The target is a DUF211 domain-containing protein from unclassified Candidatus Micrarchaeota.

Target sequence: MSMHRAWLRSSTYKKRYSMVKVKLLVLDVMKPIDPGTIELSKSLNELPDVHLVDITITEVERKVEAIKILIEGTDLNYEAIRKLLERHGASIHNVERVTTNKV

Starting nanobody, numbered sequentially along the chain: QVQLQESGGGLVQAGGSLRLSCAASGTIVSNNVMGWYRQAPGKEREFVATIFPAGVTSYADSVKGRFTISRDNAKNTVYLQMNSLKPEDTAVYYCAVYRFREGGRGVRPAYWGQGTQVTVSS

A model of the two together, with the target as the first chain:
Amino acid sequence: MSMHRAWLRSSTYKKRYSMVKVKLLVLDVMKPIDPGTIELSKSLNELPDVHLVDITITEVERKVEAIKILIEGTDLNYEAIRKLLERHGASIHNVERVTTNKV
Amino acid sequence: QVQLQESGGGLVQAGGSLRLSCAASGTIVSNNVMGWYRQAPGKEREFVATIFPAGVTSYADSVKGRFTISRDNAKNTVYLQMNSLKPEDTAVYYCAVYRFREGGRGVRPAYWGQGTQVTVSS
Repeated sequence: MSMHRAWLRSSTYKKRYSMVKVKLLVLDVMKPIDPGTIELSKSLNELPDVHLVDITITEVERKVEAIKILIEGTDLNYEAIRKLLERHGASIHNVERVTTNKV
Repeated sequence: QVQLQESGGGLVQAGGSLRLSCAASGTIVSNNVMGWYRQAPGKEREFVATIFPAGVTSYADSVKGRFTISRDNAKNTVYLQMNSLKPEDTAVYYCAVYRFREGGRGVRPAYWGQGTQVTVSS
């Protein structure tokens, strides 16, 4: 009896949340010189639901690059993106822009 | 409020070693790109080393292989281990936190400590 109610509540909850998706992120990122922006862009594009990655180097201060990363997709996973950037030695310092939609 | 305090400088013979420390306020070290810079008399401040939150390090060519930047996040402290010191390494050493310029359009070292003097005798 209680398992049936818990199952229904869980199913309904997931359906409501899955209707809102992140489609665009614009990130302010600091990264080491290596890996370069081409390699990083390709790695980000390999993530699920990523369709376009645009990276601009805004400034290089010695061995630190400031970059702006635009990521477009259908259901972007911020935590997966953050972990990928961290694996490449980069860090996210600001989420400048986010776009969501209701499907 | 960011506060940085360098220590560990001193007089050392060429070929010797020193370890510099940079104590920071709060969780600055674990969450930020940190750097070491140095300034010799009459010269501009020059880059020495950086460490990223993920632990990736980078060095100026003049110190690569001799200096090691590291950190202790629990102590909110950055270190610079300096080996095989040369008279050319004589300078005031500064710790810094990197910050974005306004609007995310660039990056610069900011929030400097007071520095610690390193003197390498020949």

Every structure and binding outcome here is a computer prediction, not an experimental observation.

## Round 1: binder Gly104

How does the p.Gly104Thr variant fare against the target compared with the starting design, our first baseline? It is predicted to fare worse.

This CDR3 glycine only grazes target Asp28, Thr58 and Lys68, and with threonine the binder cannot be placed reliably. A branched side chain may restrict a bend that glycine allows. Glycine stays.

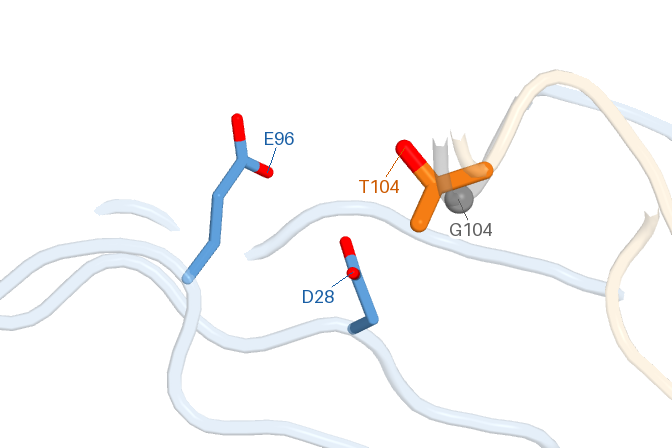
The p.Gly104Thr change, with the old residue in gray, the new side chain in orange and target Asp28 and Glu96 in blue. Here and below, any dashes link polar atoms that lie close in one sampled model; some don't hold up in repeat predictions, and the text doesn't count them.

## Round 2: binder Ser58

True or false: relative to the baseline, p.Ser58Asn would favor binding? False; it is expected to disfavor binding strongly, and is dropped.

The small CDR2 serine rests against target Lys63. Asparagine is also polar, but leaves the modelled complex uncertain, perhaps because its larger amide fits poorly beside the lysine.

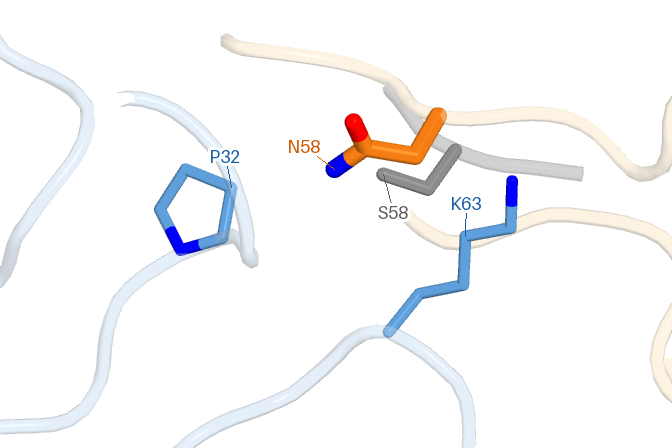
The p.Ser58Asn change beside target Pro32 and Lys63.

## Round 3: binder Arg105

Would the nanobody bind better or worse after p.Arg105Trp? Better, by prediction, and this variant becomes the baseline.

The CDR3 arginine hardly reaches target Thr58 and Glu59, whereas tryptophan settles against target Thr58 and Lys68. Binder Gly103 also gains a backbone hydrogen bond to that lysine, though binder Val107 loses contact with target Val64. A broad, neutral ring plausibly suits the threonine's methyl group and the lysine's carbon chain better than a flexible, positive side chain does.

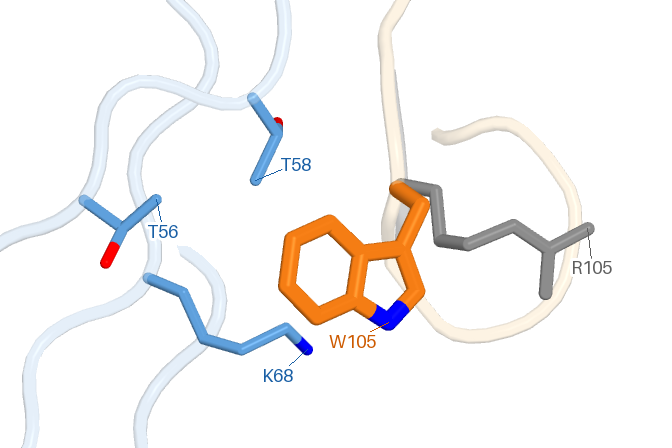
The p.Arg105Trp change with target Thr56, Thr58 and Lys68.

## Round 4: binder Phe52

In which direction does p.Phe52Gln push binding? Sharply downward in the model, so the baseline stands.

This CDR2 phenylalanine nestles among target Met30, Lys31, Pro32 and Val64, a largely nonpolar patch. Glutamine yields no dependable bound arrangement, and its polar amide is probably a poor substitute for the ring.

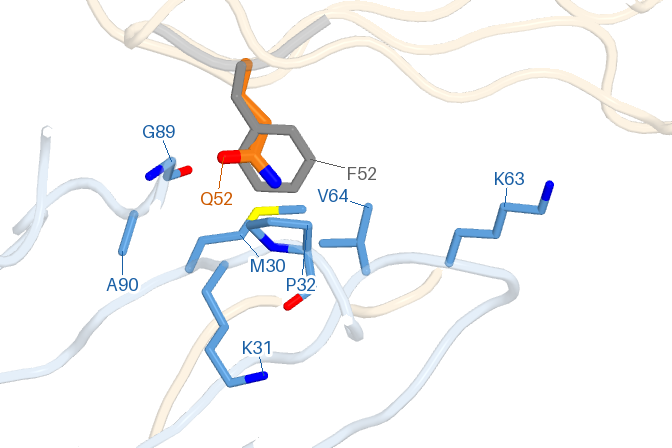
The p.Phe52Gln change among target residues including Met30, Lys31, Pro32 and Val64.

## Round 5: binder Tyr59

Does p.Tyr59Trp strengthen or weaken the complex? It is predicted to strengthen it, and the baseline now carries both Trp59 and Trp105.

This CDR2 position lies at the edge of the interface, where tyrosine and the larger tryptophan both merely brush target Lys63. The contacts do not explain the gain.

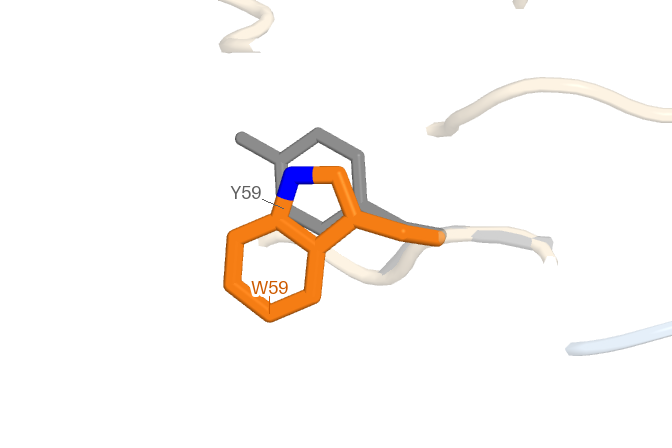
The p.Tyr59Trp change, with no target residue close enough to be drawn.

## Round 6: binder Phe52

Keep or toss p.Phe52Asn, binding-wise? Toss; computed binding is much worse.

Asparagine is short and polar, and the model finds no convincing way to seat this variant. As with glutamine, the likely cost is the ring's nonpolar contact around target Met30, Pro32 and Val64.

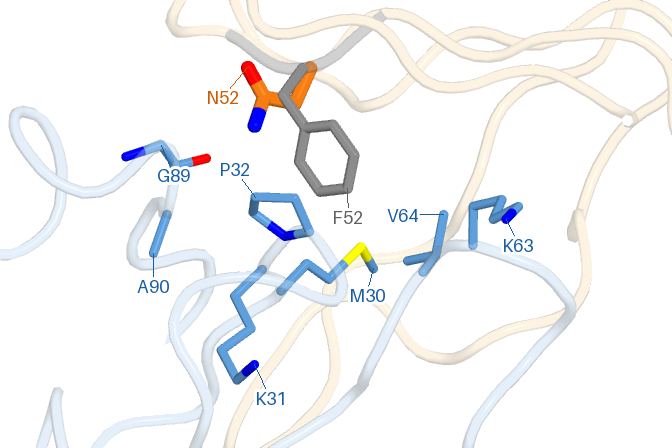
The p.Phe52Asn variant laid onto the earlier design's pose, near target Met30, Lys31, Pro32 and Val64.

## Round 7: binder Val107

How does p.Val107Gly fare compared with the baseline? Far worse, according to the prediction, so valine stays.

This CDR3 valine presses against target Met30 and Ala66 while its backbone hydrogen-bonds to target Glu59. With glycine, the binder's placement becomes uncertain. Glycine could in principle make the same backbone bond, which points to lost nonpolar contact or a floppier loop as the cause.

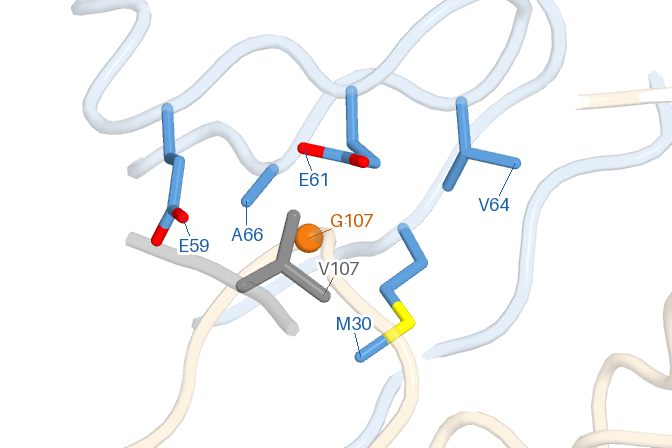
The p.Val107Gly change with target Met30, Glu59, Glu61, Val64 and Ala66.

## Round 8: binder Phe52

True or false: p.Phe52Leu would favor binding over the baseline? False; modelled binding falls steeply, and the change is discarded.

Leucine keeps the position hydrophobic, yet gives no trustworthy complex. The patch around target Met30 and Pro32 seems to need phenylalanine's size or flat shape as well as its greasiness.

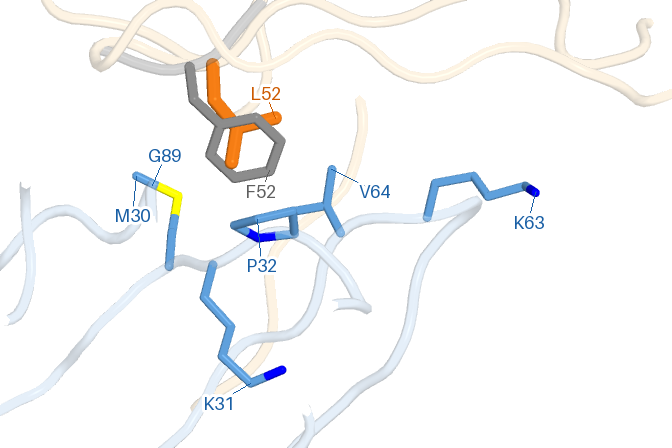
The p.Phe52Leu change near target Met30, Lys31, Pro32 and Val64.

## Round 9: binder Phe52

Would the nanobody bind better or worse after p.Phe52Tyr? Much worse, the model suggests, so phenylalanine remains.

Tyrosine keeps the aromatic ring and adds only a hydroxyl, but even this leaves the binding geometry unresolved. The site among target Met30, Lys31, Pro32 and Val64 may lack either room or a hydrogen-bonding partner for that group.

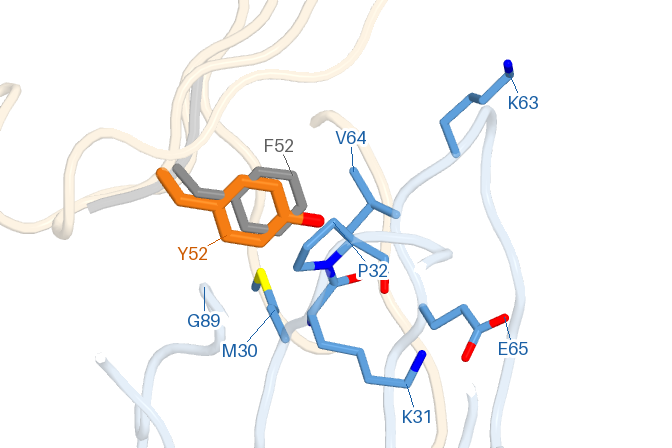
The p.Phe52Tyr change among target residues including Met30, Pro32, Val64 and Glu65.

## Round 10: binder Asn32

Which way does p.Asn32Asp move binding? A long way downward, as computed, and the baseline is unchanged.

Both residues at this CDR1 position only skim target His93. Elsewhere, binder Asn31 gains a hydrogen bond to the backbone of target Ile92, and binder Ala54 loses contact with target Gly89. The new negative charge may be unwelcome, but these small shifts do not clearly account for so large a drop.

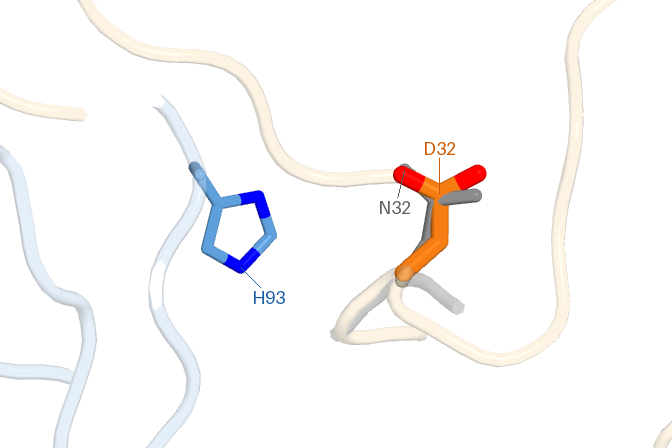
The p.Asn32Asp change beside target His93.

## Round 11: binder Phe100

Does p.Phe100Ser strengthen or weaken the complex? It greatly weakens the predicted complex and is set aside.

This CDR3 ring spreads across the target's strands, touching Asp28, Val29, Met30, Ala66 and His93. The serine variant cannot be positioned with confidence, presumably because so small and polar a side chain leaves that surface uncovered.

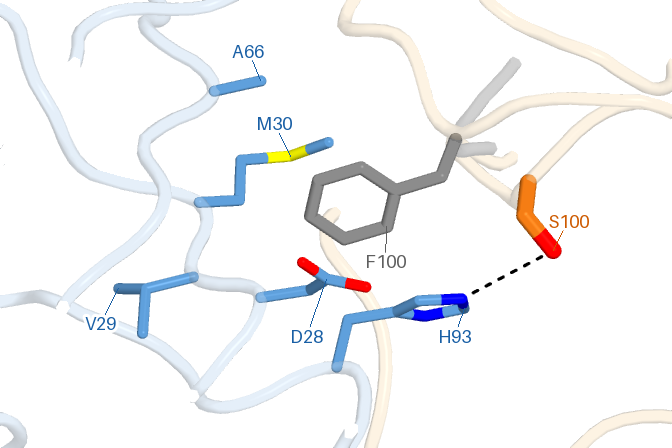
The p.Phe100Ser change with target Asp28, Val29, Met30, Ala66 and His93.

## Round 12: binder Trp105

Is p.Trp105Ser one to keep or toss? Toss; binding is expected to worsen greatly.

Tryptophan's packing against target Thr58 and Lys68 gives way to a backbone hydrogen bond from serine to Thr58. Binder Gly103 and Gly106 also lose their backbone hydrogen bonds, to target Lys68 and Thr58 respectively. The ring appears both to cover the surface and to hold the neighboring loop in place.

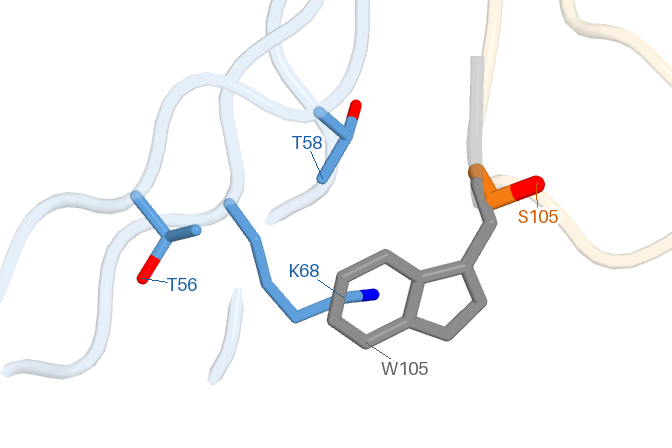
The p.Trp105Ser change with target Thr56, Thr58 and Lys68.

## Round 13: binder Phe52

How does the p.Phe52Ile variant compare with the baseline? It fares far worse in the prediction and is not kept.

Like leucine, isoleucine is nonpolar but produces no reliable fit. Its branched side chain probably cannot reproduce the flat face that phenylalanine offers target Met30, Pro32 and Val64.

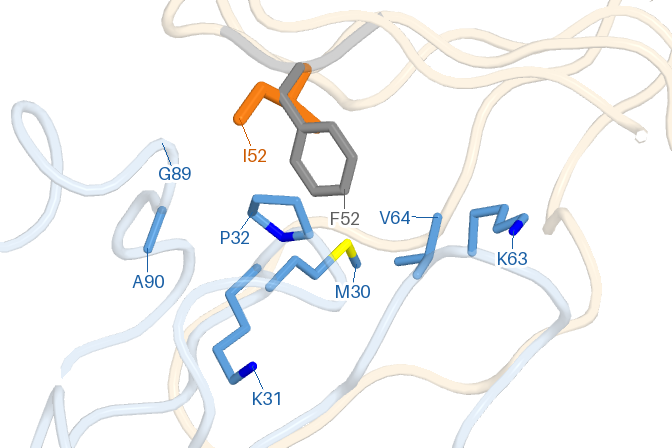
The p.Phe52Ile variant laid onto the earlier design's pose, near target Met30, Lys31, Pro32 and Val64.

## Round 14: binder Gly103

True or false: p.Gly103Leu would favor binding relative to the baseline? False; predicted binding suffers badly, so glycine stays.

The backbone hydrogen bond from this CDR3 position to target Lys68 survives, so the contacts leave the loss unexplained. One possibility is that leucine strains a loop shape that glycine adopts easily.

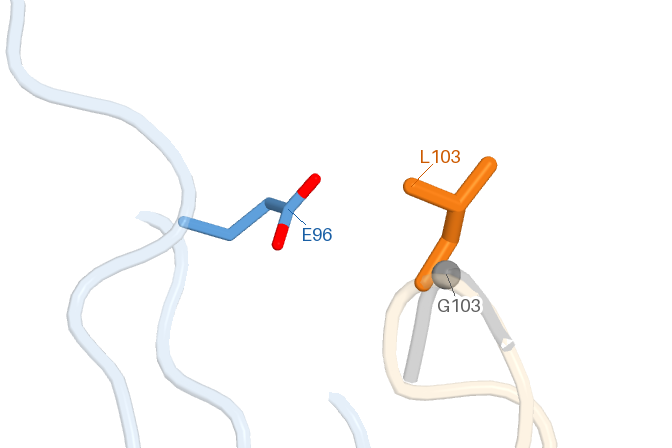
The p.Gly103Leu change near target Glu96.

## Round 15: binder Pro53

Would binding be better or worse after p.Pro53Thr? Far worse, as modelled, and the baseline holds.

The CDR2 proline leans on target Ser91, while threonine makes no consistent contact, and binder Ala54 parts from target Gly89. Binder Asn31 gains a backbone hydrogen bond to target His93 and binder Tyr37 meets target Arg62, but these do not compensate. Proline's rigidity may help shape this turn.

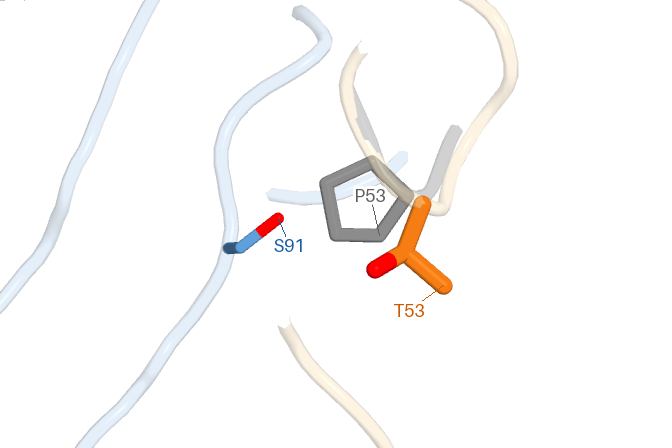
The p.Pro53Thr change beside target Ser91.

## Round 16: binder Tyr98

In which direction does p.Tyr98Trp push binding? Steeply downward, by prediction, so tyrosine is retained.

The CDR3 tyrosine lies against target Met30, Glu61 and Val64. Tryptophan keeps those partners and also reaches target Arg62, so lost contacts are not the explanation. The bigger ring may fit awkwardly, or tyrosine's hydroxyl may be missed.

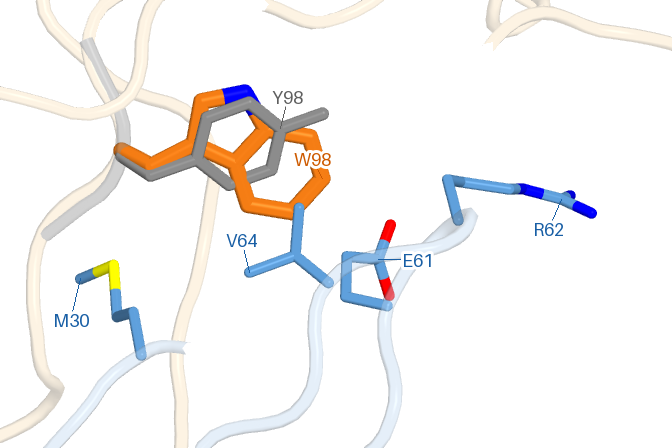
The p.Tyr98Trp change with target Met30, Glu61, Arg62 and Val64.

## Round 17: binder Val33

Does p.Val33Ser make the complex stronger or weaker? Much weaker in the model, and the change is dropped.

This CDR1 valine sits against target Met30 and Val64, both hydrophobic. With serine, no clear binding arrangement emerges. Trading methyl groups for a hydroxyl likely disrupts the nonpolar center of the interface.

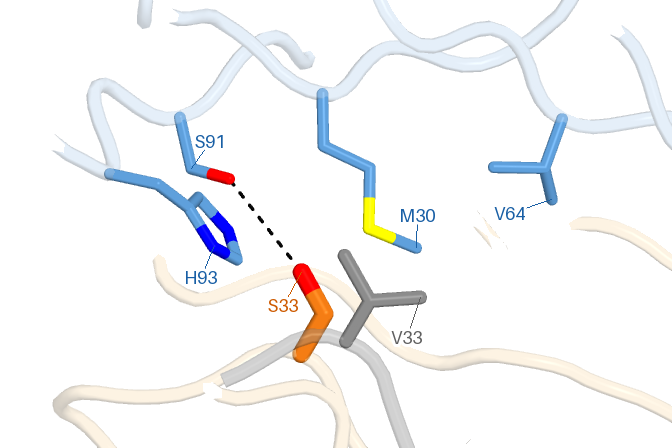
The p.Val33Ser change with target Met30, Val64, Ser91 and His93.

## Round 18: binder Ser58

For binding, should p.Ser58Tyr be kept or tossed? Tossed; the computed result is far worse.

Tyrosine preserves serine's contact with target Lys63 and extends to target Pro32, so the contacts alone do not explain the decline. Since asparagine also does poorly, this position may simply suit a small residue.

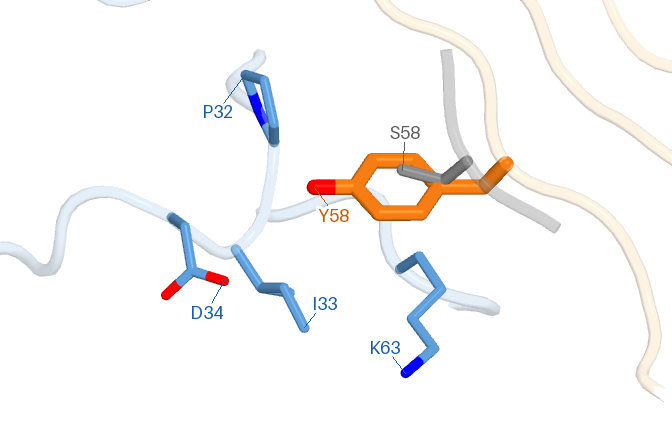
The p.Ser58Tyr change with target Pro32, Ile33, Asp34 and Lys63.

## Round 19: binder Trp105

How does p.Trp105Arg, which restores the original residue, fare against the baseline? It is predicted to fare worse, so tryptophan stays.

Close contact with target Thr58 and Lys68 fades to a glancing touch on Thr58 and Glu59, and binder Gly103 loses its backbone hydrogen bond to target Lys68. This mirrors round 3, now with binder Trp59 present. The loss is smaller than with serine, perhaps because arginine retains some bulk.

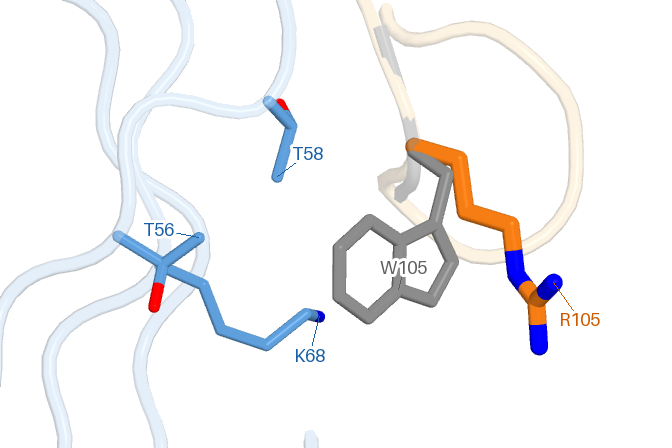
The p.Trp105Arg change with target Thr56, Thr58 and Lys68.

## What this target wants

The best design is the baseline from round 5, carrying p.Arg105Trp and p.Tyr59Trp. It is predicted to bind far better than the starting nanobody, with moderate confidence in the modelled interface.

Final sequence: QVQLQESGGGLVQAGGSLRLSCAASGTIVSNNVMGWYRQAPGKEREFVATIFPAGVTSWADSVKGRFTISRDNAKNTVYLQMNSLKPEDTAVYYCAVYRFREGGWGVRPAYWGQGTQVTVSS

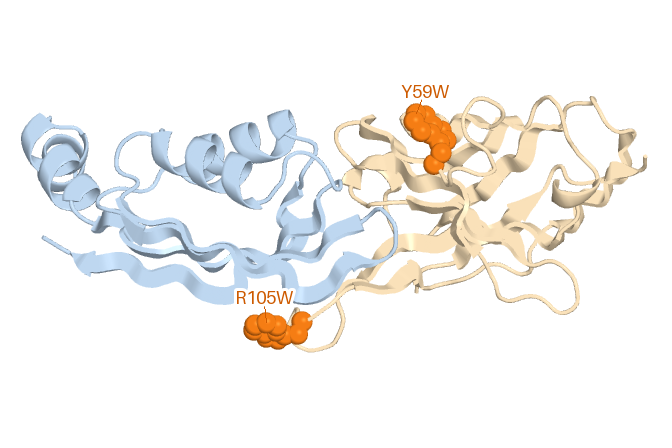
The whole final complex, with the target in pale blue, the binder in pale orange and the side chains from p.Tyr59Trp and p.Arg105Trp as orange spheres.

The predictions favor a closely fitted nonpolar cover over target Met30 and nearby Pro32, Val64 and Ala66. The binder supplies it with aromatic rings at Phe52, Tyr98 and Phe100 and compact hydrophobic side chains at Val33 and Val107. Position 52 prefers phenylalanine to every alternative tried, even tyrosine.

Around that center, they favor a large aromatic at binder position 105, against target Thr58 and Lys68, flanked by backbone hydrogen bonds from binder Gly103 and Gly106. Binder Trp59 also helps, for reasons the contacts do not reveal. The model further shows a salt bridge from binder Arg101 to target Glu59, and binder Phe47 against target Arg62 and Lys63, though no round tests either.

The predictions argue against making the binder's central residues small or polar, enlarging Ser58 or Tyr98, placing aspartate at position 32, or giving up the likely loop-shaping residues Pro53, Gly103 and Gly104. They favor side chains that fit their sites, even over ones that touch more of the target.